# Side-chain recognition between a minibinder and ribonuclease HII

The target, ribonuclease HII from Alphaproteobacteria: MKNSYDKPSLIFEEKFLRKGYRRIAGIDEAGRGPIAGPVVAASVILDQNNIPKGINDSKKLSPASREIIFHQIMLTAIVGIGIGDVEKIDSINILNATKYAMNLSVERLDDKPDLLLIDGNFTINNNTQNIPIISGDTKSLSIAAASIIAKVTRDNLMNKFAHIFTKYKFAKNNGYPTKDHLNIVNNFGICSLHRKSFKPINKIINKNNL

The starting minibinder, 64 residues long: SRRRRKLRAYKREFLDVFQSAVEPQQNGNYGGQKFDTTDDELRELIENDPFMQRLEAFLEELRR

The binder's three helices and connecting loops cover a largely helical site. Its first helix lies along a hydrophobic stretch of the target that includes Ile81, Ile83, Leu157 and Phe161. The following loop reaches target Phe165 and the segment from Ile190 to Ser192, the second helix meets target Lys160 and Ile164, and the third rests against the target helix bearing Phe70 and Leu75.

All structures and outcomes here are computed rather than measured, with each mutation judged by its predicted effect on the interface. Every round changes one binder residue in the current lead, the best design so far.

## Round 1: phenylalanine 35 to valine

Binder Phe35 sits in the loop after the first helix, against target Ile164 and Phe165. The calculation strongly favors valine, and the variant becomes the current lead. Val35 touches only Phe165, but nearby hydrogen bonds appear: binder Gly32 to target Phe188, backbone to backbone, and binder Gln33 to target Thr166. The smaller side chain may let the loop settle more closely.

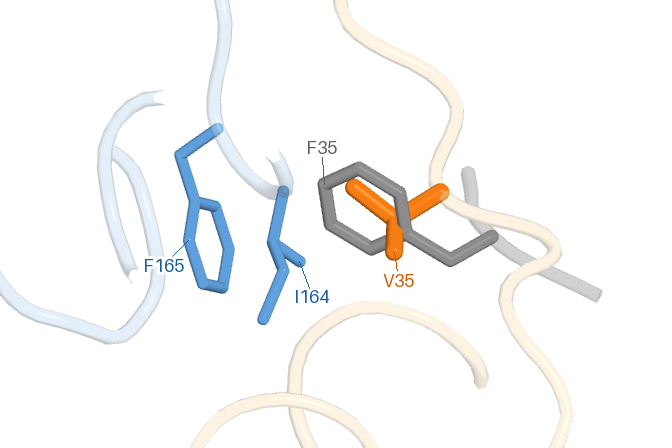
Phenylalanine 35 to valine beside target Ile164 and Phe165, with the old side chain gray, the new one orange and target residues blue. In every panel, a dashed line is a polar contact in that particular model; some don't hold up in repeat predictions, and the text doesn't count them.

## Round 2: tyrosine 30 to methionine

In the same loop, Tyr30 lies against target Ile190, Cys191 and Ser192. Methionine is strongly disfavored. It leaves that segment for target Ile205, which suggests that a flexible chain cannot seat the loop as the broad ring does.

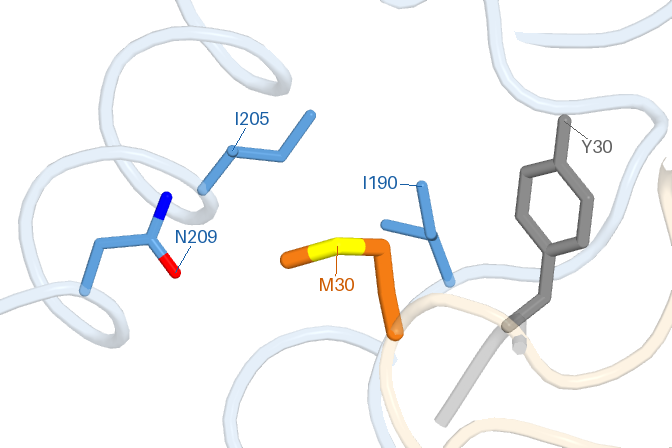
Tyrosine 30 to methionine near target Ile190, Ile205 and Asn209, with the old binder laid onto the new pose.

## Round 3: phenylalanine 58 to leucine

Phe58, on the binder's third helix, contacts target His71, Gln72 and Leu75. The calculation disfavors this mutation. Leucine keeps His71 and Leu75 and trades Gln72 for Met74. Elsewhere, binder Lys6 gains a salt bridge to target Asp110, while binder Tyr10 loses its packing and hydrogen bond with target Thr153, a loss that may outweigh the gain.

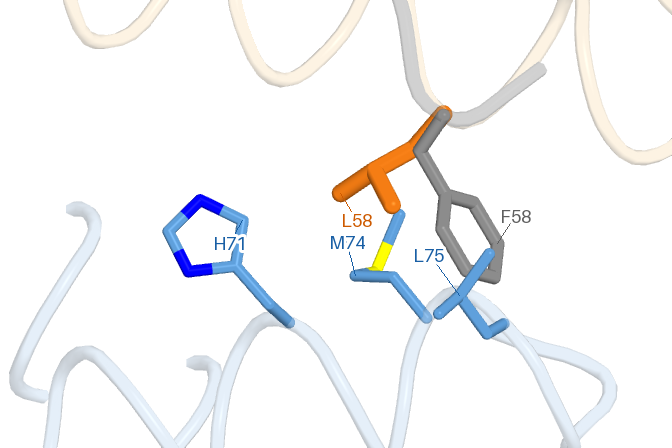
Phenylalanine 58 to leucine near target His71, Met74 and Leu75, with the old binder laid onto the new pose.

## Round 4: leucine 45 to valine

From the second helix, binder Leu45 reaches target Lys160 and Ile164. Valine is disfavored by a wide margin. It makes no lasting contact with the target, probably because it is too short; its lower helix propensity may add to the cost.

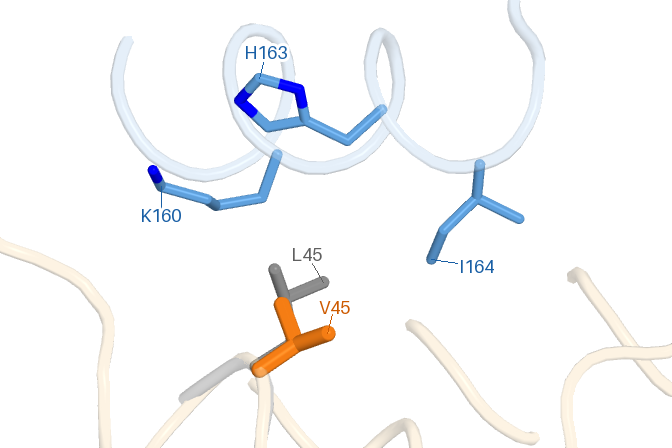
Leucine 45 to valine, with target Lys160, His163 and Ile164.

## Round 5: glycine 32 to glutamine

The backbone of Gly32, in the binder's loop, hydrogen-bonds to that of target Phe188. The calculation weighs heavily against glutamine. No reliable placement of the binder emerges, so contacts cannot explain the result. The loop may need a backbone shape that glycine adopts most easily.

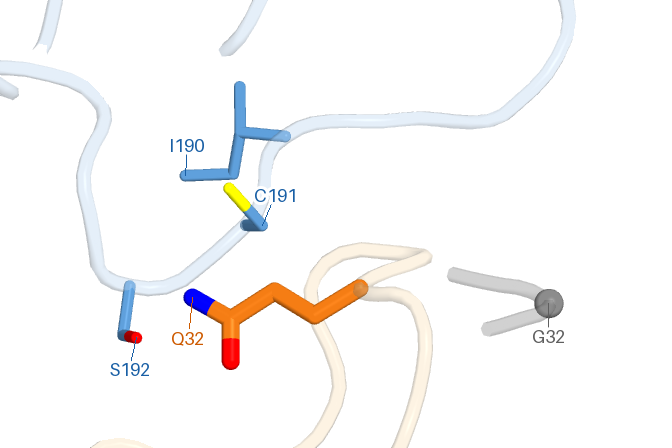
Glycine 32 to glutamine near target Ile190, Cys191 and Ser192, with the variant laid onto the earlier pose.

## Round 6: tyrosine 10 to lysine

Tyr10, on the binder's first helix, nestles against target Phe70, Ile81 and Thr153 and hydrogen-bonds to the threonine. Lysine is strongly disfavored, and the binder's position becomes uncertain. A likely cause is the exchange of an aromatic ring for a charge in mostly nonpolar surroundings.

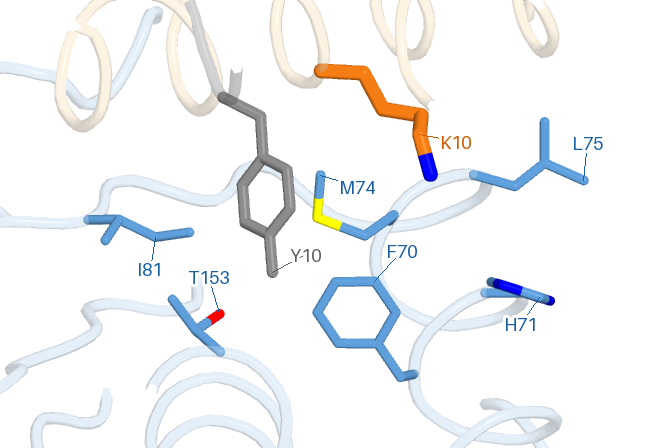
Tyrosine 10 to lysine near target Phe70, Ile81 and Thr153, with the variant laid onto the earlier pose.

## Round 7: valine 22 to methionine

Farther along that helix, Val22 only grazes target Ile164 and Phe165. The mutation is heavily disfavored. Methionine does pack against both, and binder Gln33 gains a backbone hydrogen bond with target Tyr168. However, binder Gln25 loses its packing against target Phe165 and Cys191 and its hydrogen bond to the Ser192 backbone. The added bulk may displace this neighbor.

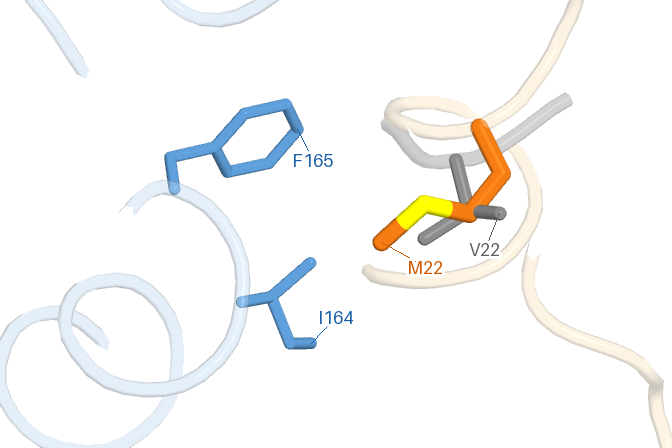
Valine 22 to methionine, with target Ile164 and Phe165.

## Round 8: tyrosine 30 to histidine

Binder Tyr30, lying along target Ile190 to Ser192, is exchanged for another aromatic residue. The calculation strongly disfavors histidine. His30 touches target Ile190 and Ile205, binder Gln33 engages target Tyr168, and binder Gln25 loses the same contacts as in round 7. A smaller, more polar ring seems ill suited to this surface.

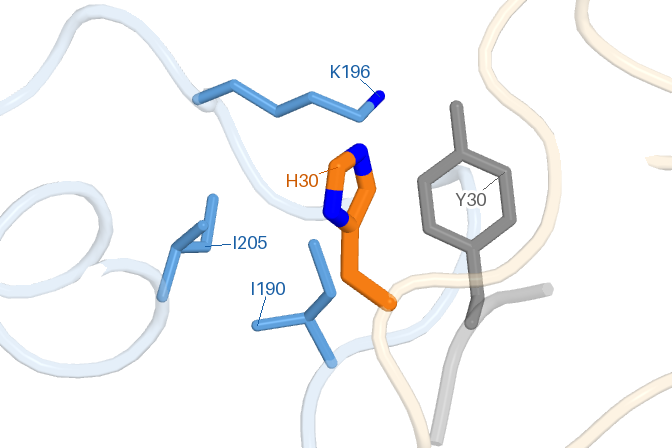
Tyrosine 30 to histidine near target Ile190, Lys196 and Ile205, with the old binder laid onto the new pose.

## Round 9: valine 17 to tryptophan

Val17 projects from the binder's first helix toward target Ile83, Leu157 and Phe161. Tryptophan is sharply disfavored, and the calculation yields no trustworthy arrangement of the complex. The indole is probably too large for the space that valine occupies.

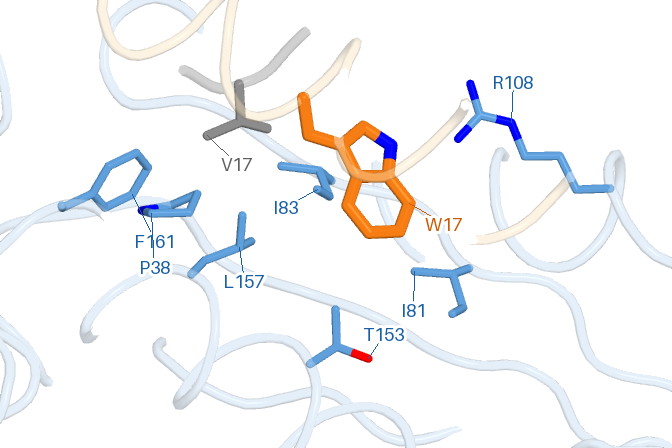
Valine 17 to tryptophan, with target residues including Ile83, Leu157 and Phe161.

## Round 10: valine 17 to serine

The same valine, among target Ile83, Leu157 and Phe161, now becomes serine. The calculation comes out strongly against it. Serine only brushes these residues and target Pro38. Binder Ser20 and Gln33 gain contacts with target Asp85 and Tyr168, respectively, while binder Gln25 again loses its hold. Placing a hydroxyl in this nonpolar patch may be costly.

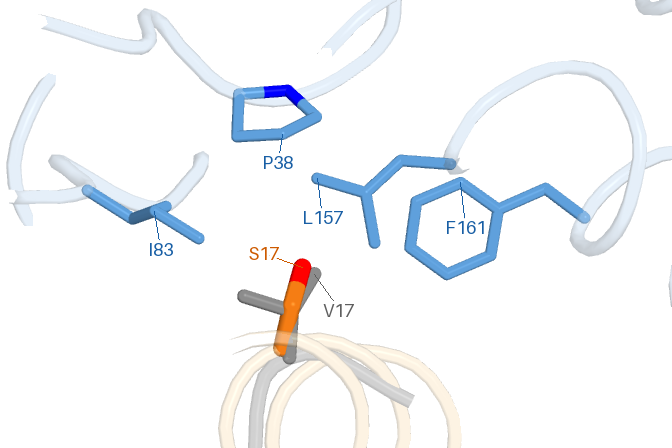
Valine 17 to serine, with target Pro38, Ile83, Leu157 and Phe161.

## Round 11: glutamate 13 to leucine

Glu13, on the binder's first helix, forms a salt bridge with target Arg108. Leucine is strongly favored and joins Val35 in the current lead.

Leu13 packs against target Ile81 and Ile83, and covering these strand residues is plausibly worth more than the ion pair. Binder Tyr10 also gains target Met74, and binder Gln33 engages target Tyr168. Binder Phe14 loses target Thr153, and binder Gln25 loses its packing against target Phe165 and Cys191, so that packing appears dispensable here.

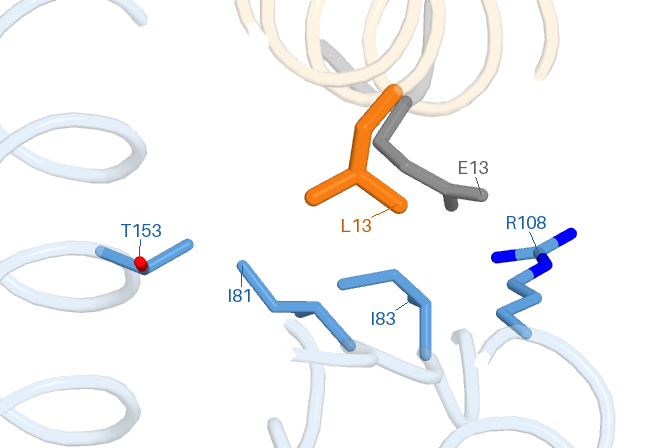
Glutamate 13 to leucine, with target Ile81, Ile83, Arg108 and Thr153.

## Round 12: tyrosine 30 to phenylalanine

In the new lead, binder Tyr30 contacts target Ile190, Lys196 and Ile205. The calculation is essentially indifferent to phenylalanine, and tyrosine stays. Phe30 rests against target Ile205 and Asn209. A large ring seems to matter more than the hydroxyl, although methionine and histidine were tested in an earlier lead.

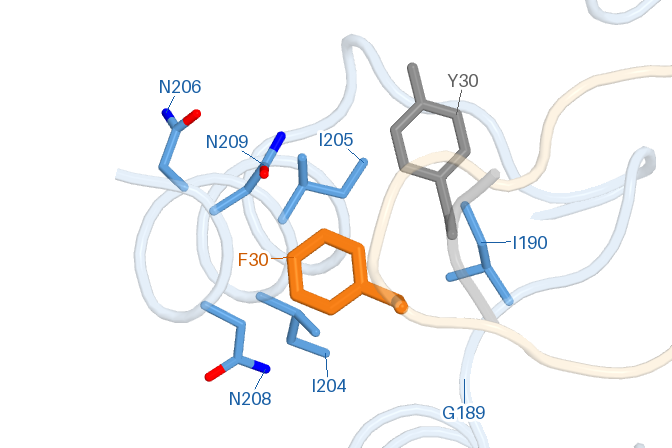
Tyrosine 30 to phenylalanine, with target residues including Ile190, Ile205 and Asn209.

## Round 13: tyrosine 10 to lysine, alongside Leu13

Binder Tyr10 now touches target Phe70, Met74, Ile81 and Thr153, still hydrogen-bonding to the last. Lysine is again strongly disfavored, with no dependable pose. The same outcome in two leads suggests that the cost belongs to this position and is not offset by Leu13.

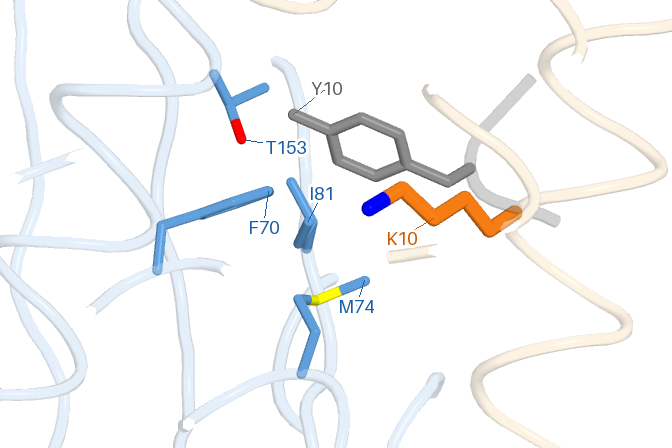
Tyrosine 10 to lysine near target Phe70, Met74, Ile81 and Thr153, with the variant laid onto the earlier pose.

## Round 14: valine 17 to alanine

Binder Val17 still sits against target Ile83, Leu157 and Phe161. Alanine is neither favored nor disfavored, and valine is kept. Ala17 only skims the patch, while binder Phe18 loses target Leu157 and binder Tyr30 loses target Lys196. Serine's penalty may therefore reflect polarity more than size, though Leu13 could be cushioning the loss here.

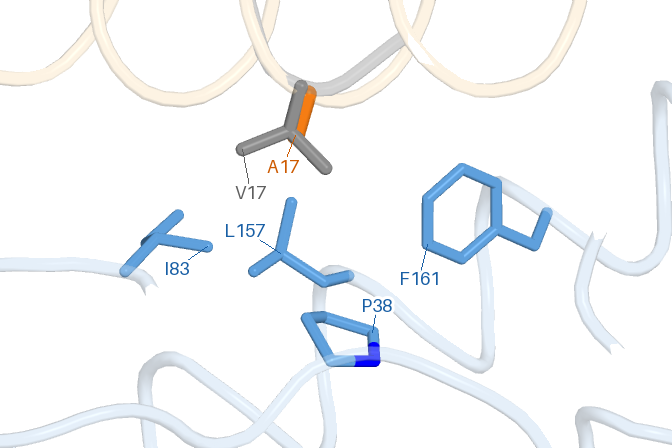
Valine 17 to alanine, with target Pro38, Ile83, Leu157 and Phe161.

## Round 15: phenylalanine 51 to histidine

Phe51, on the binder's third helix, contacts target Glu67, Phe70, Val152 and Asn156. Histidine comes out about level, leaving the lead unchanged. It retains only Asn156, and the contacts do not explain why so much lost packing is tolerated.

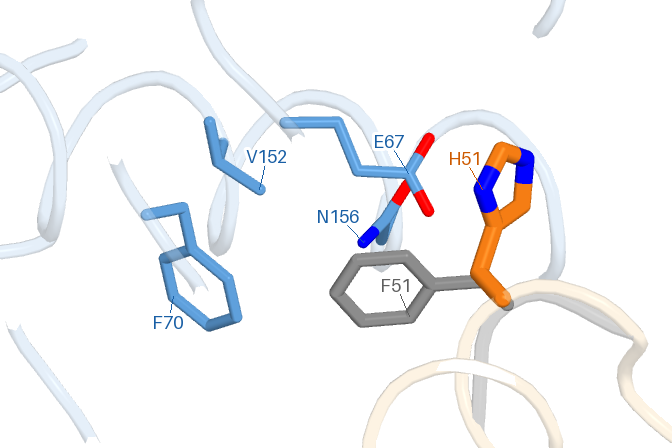
Phenylalanine 51 to histidine, with target Glu67, Phe70, Val152 and Asn156.

## Round 16: glutamine 26 to histidine

Near the end of the first helix, binder Gln26 hydrogen-bonds to target Glu87. The calculation shows no clear preference, so glutamine remains. Histidine bonds to the same glutamate, and one donor apparently serves as well as the other.

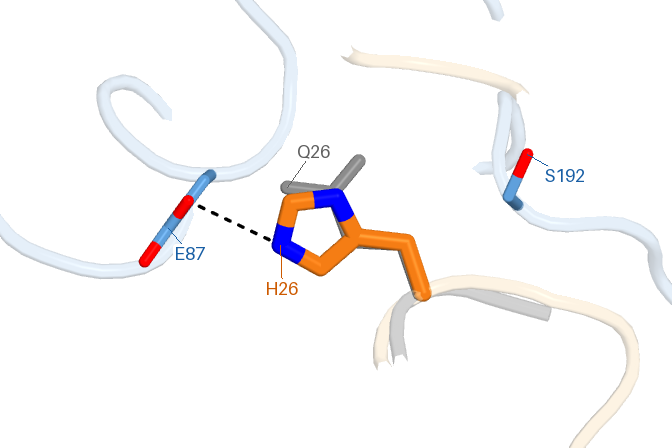
Glutamine 26 to histidine, with target Glu87 and Ser192.

## Round 17: proline 24 to arginine

Pro24 lies in the binder's first helix and has no persistent contact with the target. Arginine is favored by the calculation and enters the current lead.

Arg24 packs against target Glu87 and hydrogen-bonds to the Ser192 backbone, while binder Gln25 regains target Phe165, Cys191 and Ser192. Binder Ser20 and Gln33 give up their hydrogen bonds with target Asp85 and Tyr168, respectively. The benefit could come from the new contacts, from relieving the helix of a proline, or both.

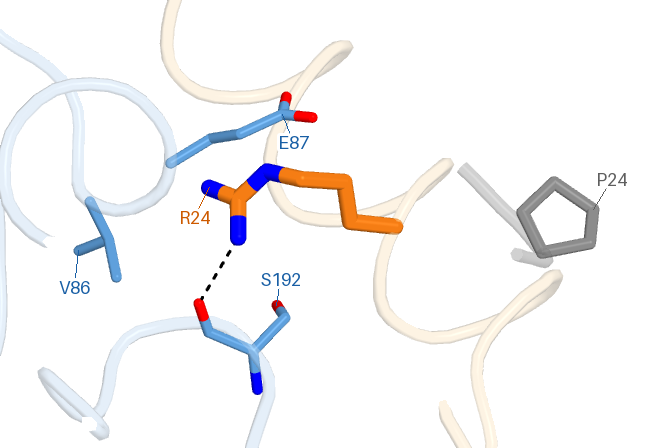
Proline 24 to arginine near target Val86, Glu87 and Ser192, with the old binder laid onto the new pose.

## Round 18: leucine 55 to valine

Leu55, on the binder's third helix, touches target Phe70 and His71. The mutation makes little difference to the calculation and is not carried forward. Valine keeps only His71, and binder Phe58 loses target Leu75. Unlike at position 45, the shorter side chain still reaches the target, which may explain the tolerance.

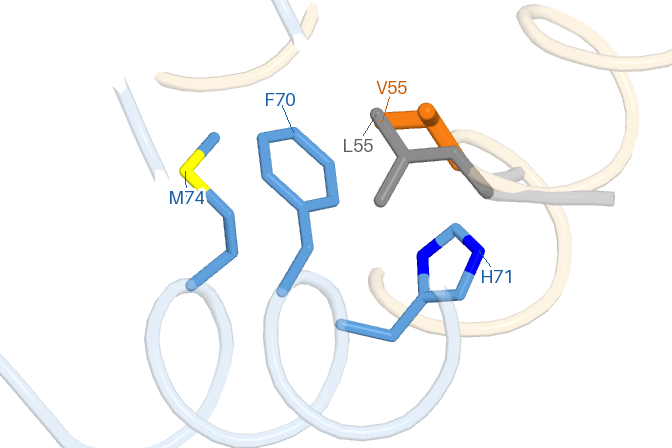
Leucine 55 to valine, with target Phe70, His71 and Met74.

## The resulting design

The best design combines phenylalanine 35 to valine, glutamate 13 to leucine and proline 24 to arginine. The calculation strongly favors it over the start and predicts its interface with confidence.

Its sequence: SRRRRKLRAYKRLFLDVFQSAVERQQNGNYGGQKVDTTDDELRELIENDPFMQRLEAFLEELRR

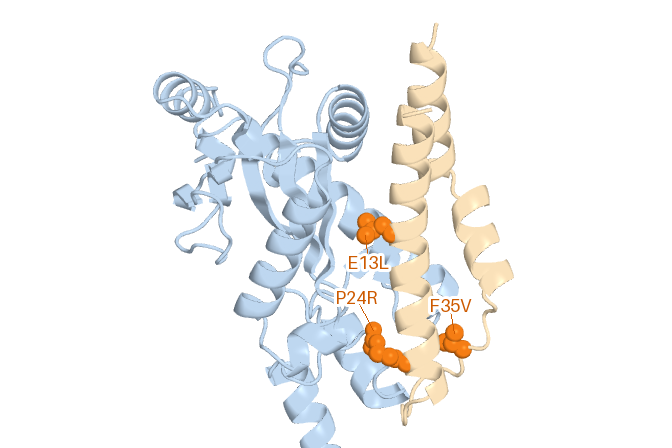
The whole final complex, with the target pale blue, the binder pale orange and side chains that differ from the start as orange spheres.

## What this target wants from a binder

The predictions favor a first helix that presents a largely nonpolar face to target Ile81, Ile83, Leu157 and Phe161. On the binder, that means tyrosine over lysine at 10, leucine over glutamate at 13, and a small nonpolar residue at 17. Binder Phe14 and Phe18 complete this face in the model but are untested. Near target Glu87, arginine is preferred to proline at 24, and either glutamine or histidine serves at 26.

In the binder's loop, the predictions favor tyrosine or phenylalanine at 30, glycine at 32 and compact valine at 35. The second helix appears to need leucine's reach at 45. The third is more forgiving, accepting histidine at 51 or valine at 55, although phenylalanine is preferred to leucine at 58.

The calculations argue against a positive charge at binder position 10, great bulk or polarity at 17, methionine at 22, methionine or histidine at 30, glutamine at 32 and a shorter side chain at 45.